# Tuning a minibinder against an RNase H-like domain from Austropuccinia psidii

Target sequence: MTVDRVKAIESLRQALTTDALLLIPDFKLTFKLYIDASGDGLCAALHQVQIINDKPVEGPIFFISRKIKPTEARYGASQMKFLCLLWALEKLNYFLEGCVVELITNFTAVTSL

Starting binder, 81 residues: SLKKIIKAIIILLFGPPESPGEIEFKLSDNEVSVKSSSDRFRVEAEAEGDTIRIKLNRSGITYSSIDPDEKLEKAQKYLDN

Structure prediction before any mutation:
């Protein structure tokens, strides 16, 4: 399990199991988009680093996930990651249009073997 | 290669380069970085270990996802060939 996938999973767990603080998006700042894909589904986490009380704080803004379709089950790991990227950018376009986006993915580790 | 993967991602999002040199790669020790010379989009990309980071600074991502299967096939072309 890659560091970027672990970060996405941990962000989701925090939002579901604790009193998680979601940041209000600042559209003048860079969005950090973490994507990951598995044989069962696609997920993405949208974060920002904001200055809160004079300190940089990275926190979540939004999360999305979906199950893969039966027609998608035959894609290889690389294709699944690209699908996840396309899907995430389309679904999160409200946040990302006209903004600086830092995309974070461990693409090559998924395809190693 | 990482260069091929990063180029495929940029082409997938913004379409093929409109002019020679629109996308330039710089290679240094333990790093691959990418800069755009285009007004159409600004891109900085780097790879660190197995992690790819791509900063996109463009007003409106206009690359359509109406046919994701076709776009995936194009991206696979860059990865497999």
């Amino acid at each position: 399990m890659t560091v970027d996938r672990v970060k996405a999973i941990e962000s989701l767990r925090q939002a579901l199991t604790t009193d998680a603080l979601l940041l209000i998006p600042d559209f003048k700042l860079t969005f950090k988009l973490y994507i990951d894909a598995s044989g069962d589904g696609l997920c993405a986490a949208l974060h920002q680093v904001q200055i809160i009380n004079d300190k940089p704080v990275e926190g979540p803004i939004f999360f999305i996930s979906r199950k893969i379709k039966p027609t998608e089950a035959r894609y290889g790991a690389s294709q699944m990651k690209f699908l996840c990227l396309l899907w995430a950018l389309e679904k999160l376009n409200y946040f990302l249009e006209g903004c600086v986006v830092e995309l974070i993915t461990n693409f090559t580790a998924v395809t190693s073997l | 290669s990482l260069k091929k993967i990063i180029k495929a991602i940029i082409i997938l999002l913004f379409g093929p380069p409109e002019s020679p040199g629109e996308i330039e790669f710089k290679l240094s020790d333990n790093e691959v970085s990418v800069k755009s010379s285009s007004d159409r989009f600004r891109v900085e990309a780097e790879a660190e270990g197995d992690t790819i980071r791509i900063k996109l600074n463009r007003s409106g991502i206009t690359y359509s996802s109406i046919d994701p299967d076709e776009k995936l096939e194009k991206a696979q072309k860059y990865l497999d060939n």

The target comes from a reverse transcriptase/retrotransposon-derived, RNase H-like domain-containing protein of Austropuccinia psidii MF-1. Every structure and binding change here is calculated from modelled interfaces, and none is measured.

Strand 4 of the binder runs alongside a target strand, with binder I52, I54 and L56 forming backbone hydrogen bonds to target T105, L103 and V101. Binder helices 1 and 2 cover a hydrophobic patch formed by target F82, L83, L86 and L89. Each trial starts from the baseline, the best design so far.

## Strand 4 and the flanking helices

Trial 1. With K55S and L56I, the binder's predicted hold on the target loosens. K55 only grazes target V101 and E102, while L56 bonds to the V101 backbone. Isoleucine can still make that bond, but its branch near the backbone may fit differently. The variant cannot be placed reliably, so its contacts offer no explanation.

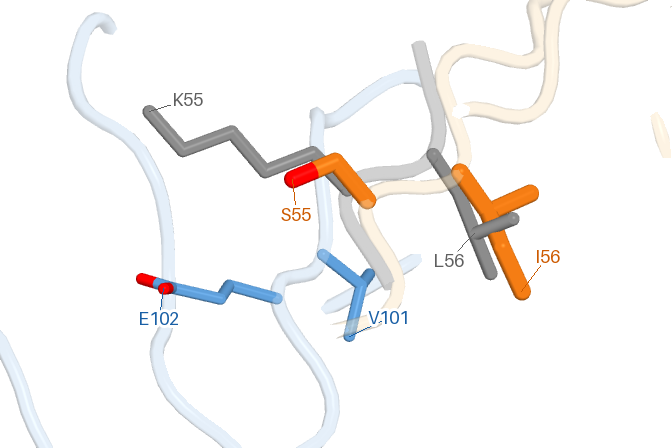
L56I and K55S near target V101 and E102, with old side chains gray, new ones orange and target residues blue. Only one of the repeated predictions is pictured each time, with dashes for its possible hydrogen bonds; a bond that most other predictions lack is treated as absent in the text.

Trial 2. When I52H and L79I are introduced, the modelled complex is weaker. In the baseline, strand residue I52 rests against target F107, and L79 of helix 2 meets target F82. Histidine adds polarity and isoleucine changes the shape of a nonpolar contact. Either could matter, but the variant's pose is uncertain.

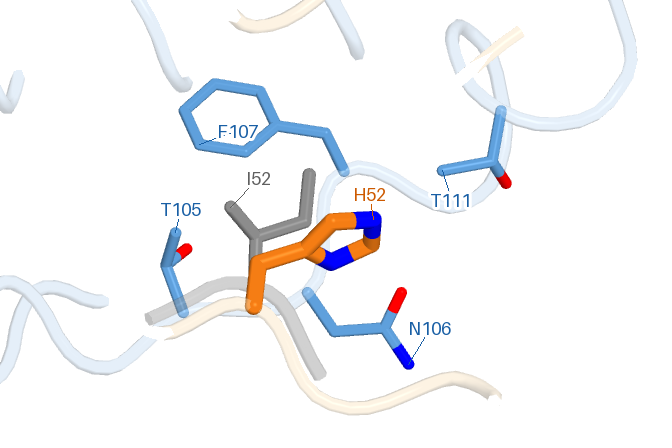
I52H with target T105, N106, F107 and T111.

Trial 3. L12F, I52E and K55S together are predicted to reduce affinity relative to the baseline. L12 of helix 1 sits against target F82 and L86, where a ring may crowd, and E52 would bring a charge toward target F107. No dependable pose emerges to test either idea.

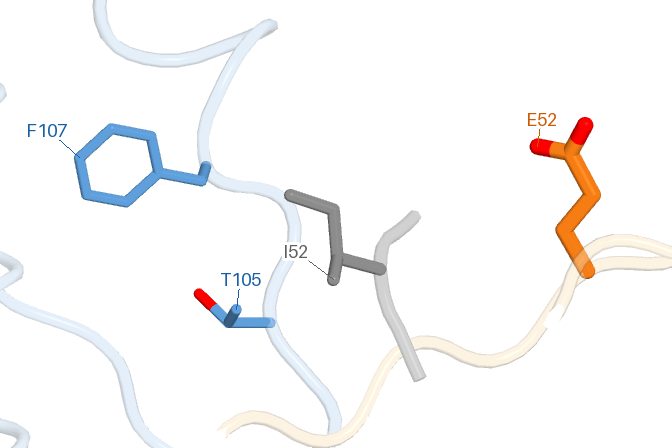
I52E near target T105 and F107, with the variant laid onto the baseline pose.

Trial 4. After T51G, R53L and D69H, the binder shows a computed loss in affinity. Strand residue T51 has little target contact, but R53 forms a salt bridge with target E102, and D69 of helix 2 hydrogen-bonds to target Y75. Leucine cannot keep the bridge, and glycine tends to destabilize strands. The new arrangement is unresolved.

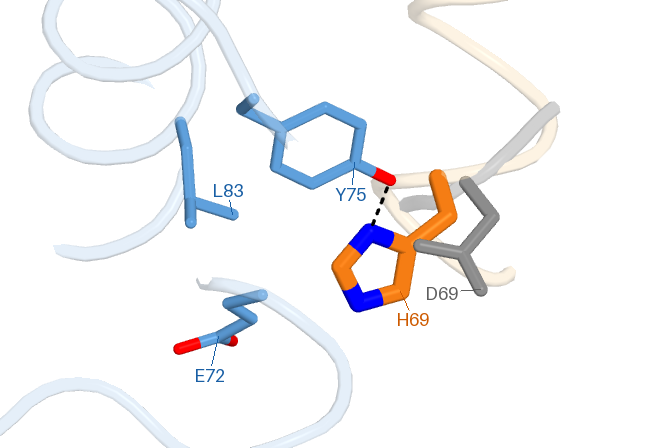
D69H with target E72, Y75 and L83.

Trial 5. With I54E, L56K and L72I, predicted affinity falls. I54 lies against target L103, L56 pairs with target V101, and L72 of helix 2 nestles among target Y75, F82, L83 and L86. Putting charges on the nonpolar face of strand 4 is a plausible cause, though the model finds no convincing pose.

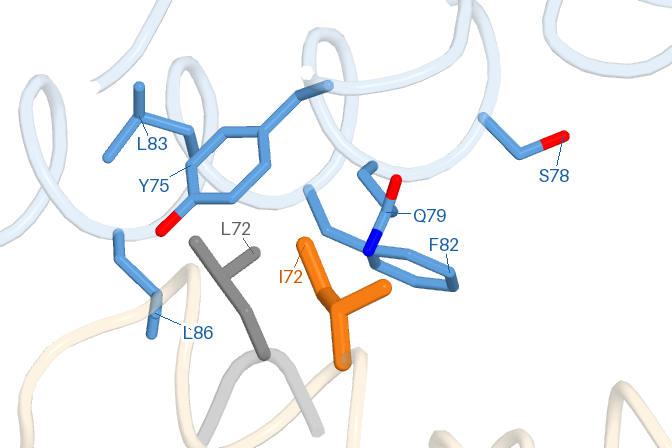
L72I among target Y75, Q79, F82, L83 and L86, with the variant laid onto the baseline pose.

Trial 6. My read on I9P and I52G, from the prediction: probably a loss in affinity. I9 of helix 1 touches target F82, and I52 touches target F107. Proline disrupts helices and glycine has no side chain to bury, so both fold and interface may suffer. The placement is too uncertain to tell.

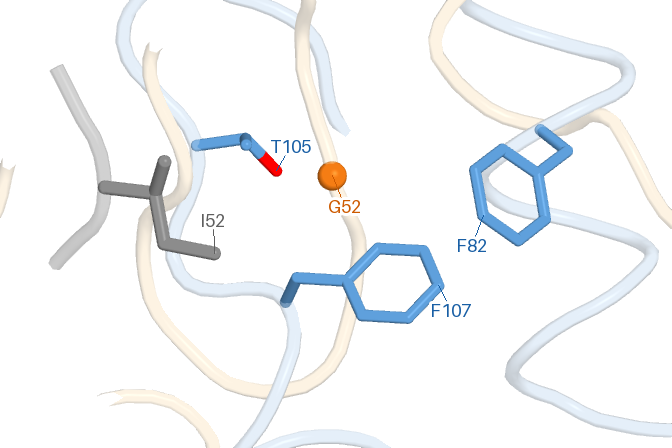
I52G near target F82, T105 and F107, with the variant laid onto the baseline pose.

Trial 7. With L13R, R53Q and L72F, the modelled grip slackens. The mutations put a charge where helix 1 meets target L89, remove the charge that pairs with target E102, and enlarge a residue already enclosed by the hydrophobic patch. Without a trustworthy pose, these possible causes stay entangled.

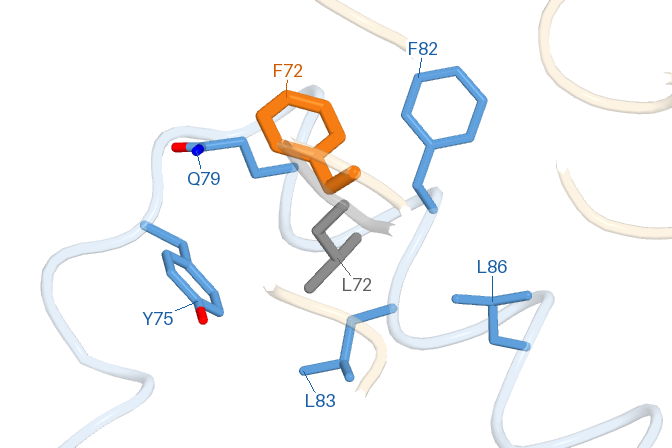
L72F among target Y75, Q79, F82, L83 and L86, with the variant laid onto the baseline pose.

## The rim of the interface

Trial 8. When R53A and K71E are introduced, the complex is predicted to be weaker. Alanine gives up the arginine's bridge to target E102 and its reach to I104. In helix 2, glutamate shortens the aliphatic stem that K71 lays against target L86 and reverses the charge. The resulting contacts cannot be established.

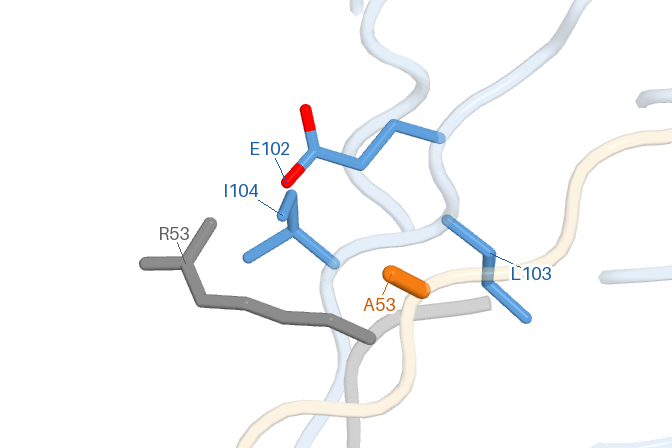
R53A beside target E102, L103 and I104.

Trial 9. D50H and I54V are expected to lower affinity compared with the baseline. Loop residue D50 only skims target T105 through T108, whereas I54 contacts target L103 through both backbone and side chain. The smaller valine may leave a gap, but this pose is also in doubt.

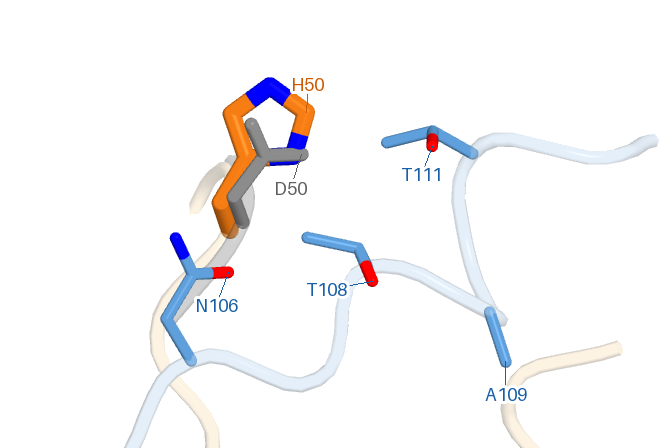
D50H near target N106, T108, A109 and T111.

Trial 10. After S65R and A75S, the model shows a loss in affinity. Loop residue S65 brushes target E90, and A75 of helix 2 faces target F82. Arginine might pair with E90, while serine puts a hydroxyl against a nonpolar ring. No reliable pose shows whether either happens.

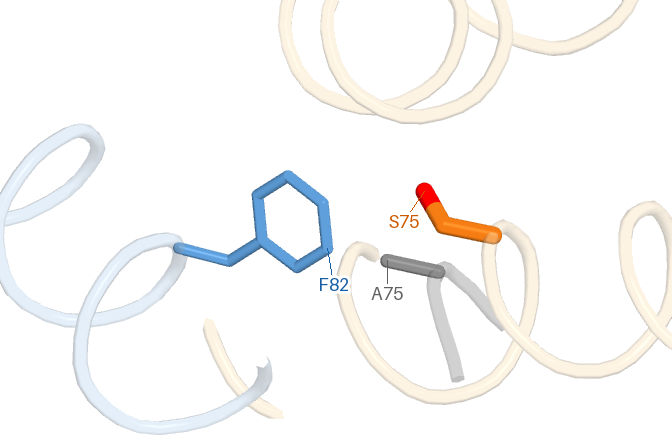
A75S next to target F82.

## The end of strand 4 and the hydrophobic patch

Trial 11. With I5L, R58M and L72I, predicted affinity rises. Loop residue R58 has only glancing contact with target G98 and C99. M58 instead settles against target L89, L96, C99 and V101 and bonds to the C99 backbone, extending the strand pairing. An uncharged, flexible chain plausibly suits this greasy pocket better than arginine does.

In helix 1, L5 keeps target F107 and adds V110, and the unchanged L12 gains target L85. I72 retains the leucine's partners and adds target Q79. Position 58 changes most visibly, but no mutation is isolated. All three enter the baseline, including L72I, which was part of the losing set in trial 5.

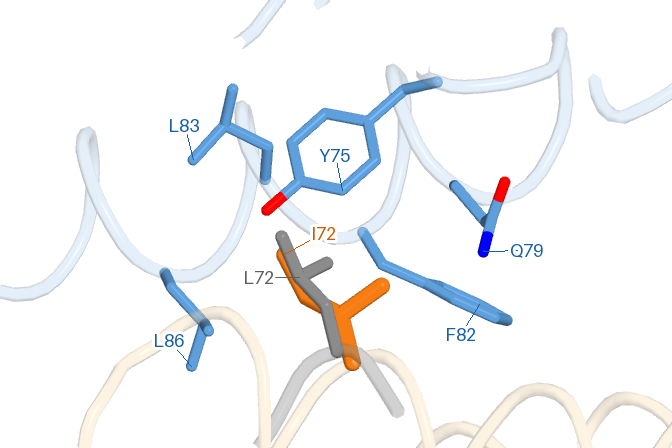
L72I among target Y75, Q79, F82, L83 and L86.

Trial 12. My read of the model on R53N, M58Y and Y63I: probably a large loss in affinity. In this baseline, R53 bridges to target D4 and E102, although it also lies near the like-charged target K32. Asparagine cannot keep those bridges, tyrosine changes what fills the pocket at 58, and loop residue Y63 has only faint contacts to lose. The variant has no credible pose, so the cause remains open.

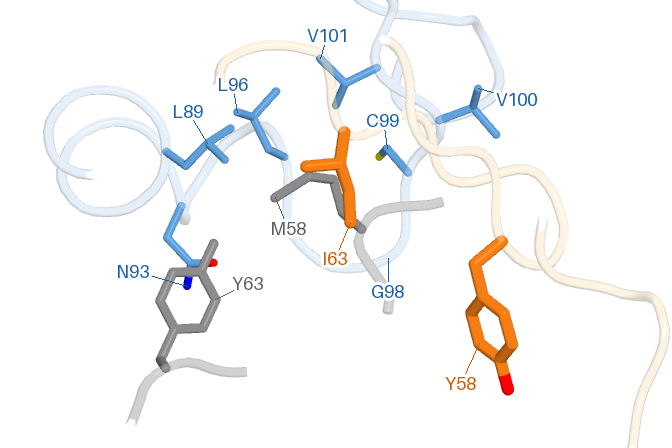
M58Y and Y63I near target L89, N93, L96 and V101, with the variant laid onto the baseline pose.

Trial 13. With S33E and L56M, the predicted hold tightens greatly. Position 33, in strand 2, has no consistent target contact before or after. M56 keeps the backbone bond to target V101 and now reaches target L103, while binder I9 and I52 lose touch with target F107.

An unbranched hydrophobic chain may fit here better than leucine, or than the isoleucine and lysine tried earlier. Still, the contacts hardly account for so large a gain, and E33 could act indirectly. Both mutations are carried into the baseline.

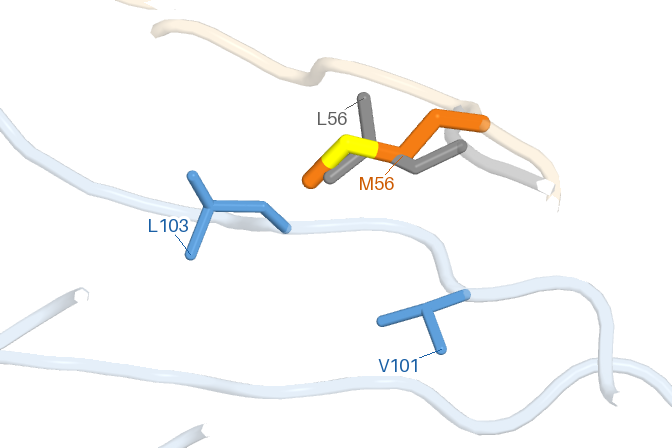
L56M with target V101 and L103.

Trial 14. When R53W, N57A and K71H are introduced, the modelled complex is much weaker. The pose shifts. R53, which in this baseline sits near target K32 without a steady salt bridge, becomes a tryptophan against target R5, T105 and N106. Position 57 remains marginal, and H71 keeps only a trace of the lysine's contact with target L86.

Binder I9, D50 and T51 gain contacts around target N106 to A109. However, binder I52 and I54 lose their backbone bonds to target T105 and L103, and binder L13 leaves target L89. The new contacts apparently cannot make up for the broken strand pairing.

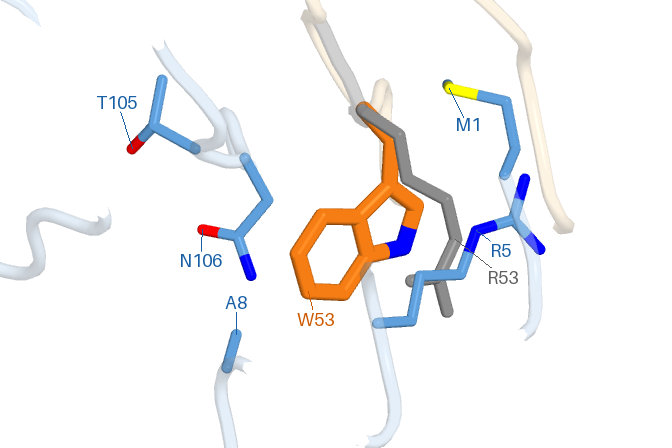
R53W near target R5, T105 and N106, with the baseline binder laid onto the new pose.

Trial 15. L13I and M58L are predicted to reduce affinity sharply against the baseline. I13 still meets target L85 and L89. L58 keeps target V101 and the backbone bond to C99, but no longer reaches L89 or L96. Binder I72 and L79 also lose target L86 and F82, respectively. Leucine may be too short for the pocket, though I13 could share responsibility.

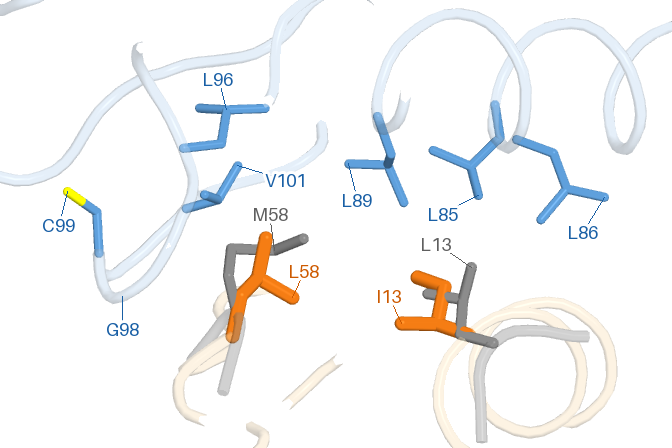
M58L and L13I with target L85, L89, L96, C99 and V101.

## Target F107 and the binder's loops

Trial 16. After L5F and I52K, the binder shows a large computed loss in affinity. F5 gives up the leucine's contact with target F107 and only brushes F82 and T105. K52 keeps the backbone bond to target T105 but brings a charge into largely nonpolar surroundings. Binder A8 and I9 gain contact with target F82, which suggests that helix 1 adjusts to the ring.

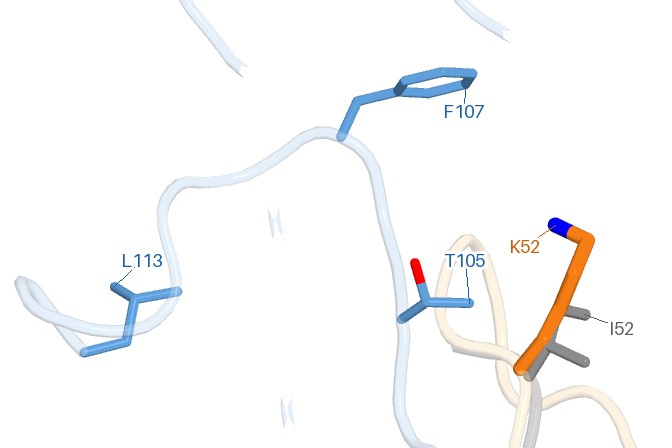
I52K near target T105, F107 and L113.

Trial 17. With T51I, I52V and M58Y, predicted affinity stays about where it was. I51 turns a faint contact into packing against target T2, R5 and N106, and V52 keeps the bond to target T105. Y58 preserves the methionine's contacts and adds a backbone bond to target G98. Binder A8 gains target F82, while binder M56 loses target L103.

Tyrosine can evidently fit the pocket, so it need not be the cause of the loss in trial 12. The baseline is kept.

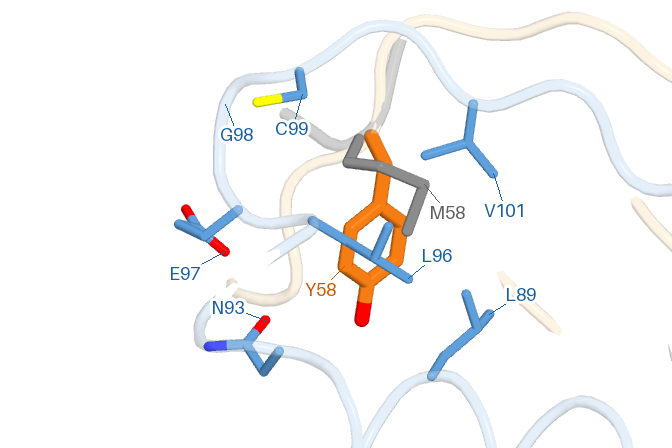
M58Y with target L89, L96, G98, C99 and V101.

Trial 18. My read of the prediction for A47Q and S65M: probably no real difference. Neither original residue has a lasting target contact in this baseline. Q47, in strand 3, just reaches target T111, and M65 lies against target L86 and E90. These additions at the rim seem to be worth little, and neither is retained.

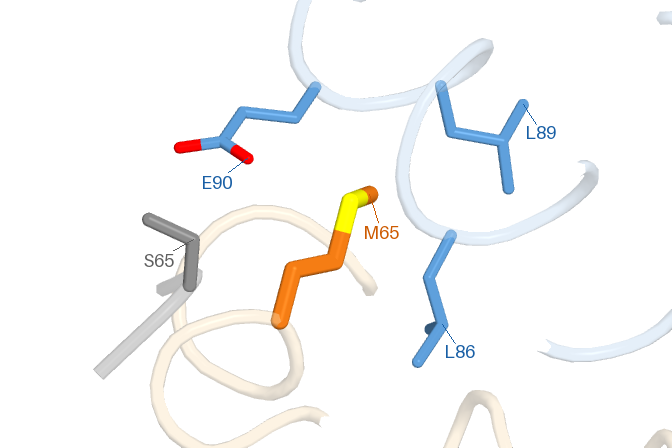
S65M near target L86, L89 and E90, with the baseline binder laid onto the new pose.

Trial 19. With L5F, D50Y and S65Q, the predicted hold loosens greatly. F5 now touches both target F82 and F107. Y50 trades the aspartate's contact with target T108 for packing and a backbone bond at F107, and Q65 stays clear of the target. Binder L2 and I52 gain target F107 and binder A8 gains target F82, but binder L79 loses F82.

The contacts do not readily explain such a drop. L5F features in both this trial and trial 16, which makes it suspect without isolating it.

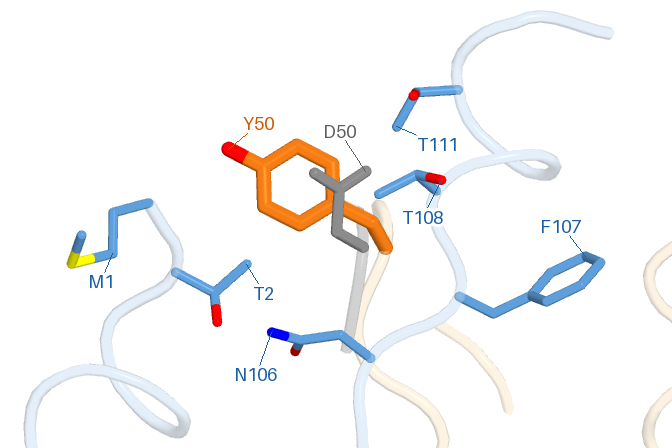
D50Y with target N106, F107, T108 and T111.

## What the target wants

The best design is the one from trial 13, carrying I5L, S33E, L56M, R58M and L72I. Its interface is modelled with confidence, and it is predicted to bind far better than the start.

Final binder: SLKKLIKAIIILLFGPPESPGEIEFKLSDNEVEVKSSSDRFRVEAEAEGDTIRIKMNMSGITYSSIDPDEKIEKAQKYLDN

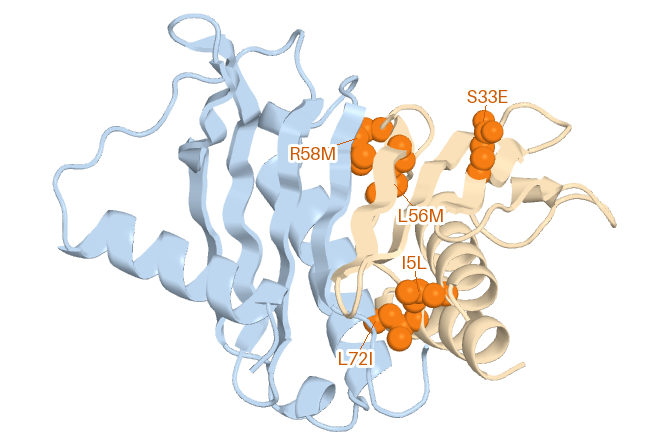
The final complex, with the target pale blue, the binder pale orange and side chains that differ from the start as orange spheres.

The predictions favor an unbroken strand pairing, from binder positions 52, 54, 56 and 58 to target T105, L103, V101 and C99, with hydrophobic side chains along it. That means isoleucine or valine at 52, isoleucine at 54 and methionine at 56. Position 58 appears to need enough reach for target L89 and L96, which methionine and tyrosine both provide.

On the helices, they favor aliphatic residues: binder L5 against target F107, and binder L12, L13, I72, A75 and L79 over the patch running from target F82 to L89. At the polar edge, binder D69 and Q76 hydrogen-bond to target Y75 and S78. Binder R53 is best kept, since every set replacing it fares worse, although its salt bridges do not persist in the final model.

The predictions argue against charges on the strand's hydrophobic face, glycine or proline within strands and helices, and phenylalanine at binder positions 5, 12 and 72. All were tried alongside other mutations, so these cautions are inferences. Extra rim contacts bring no predicted gain here, and the models favor preserving the strand pairing and the fit around target F82 first.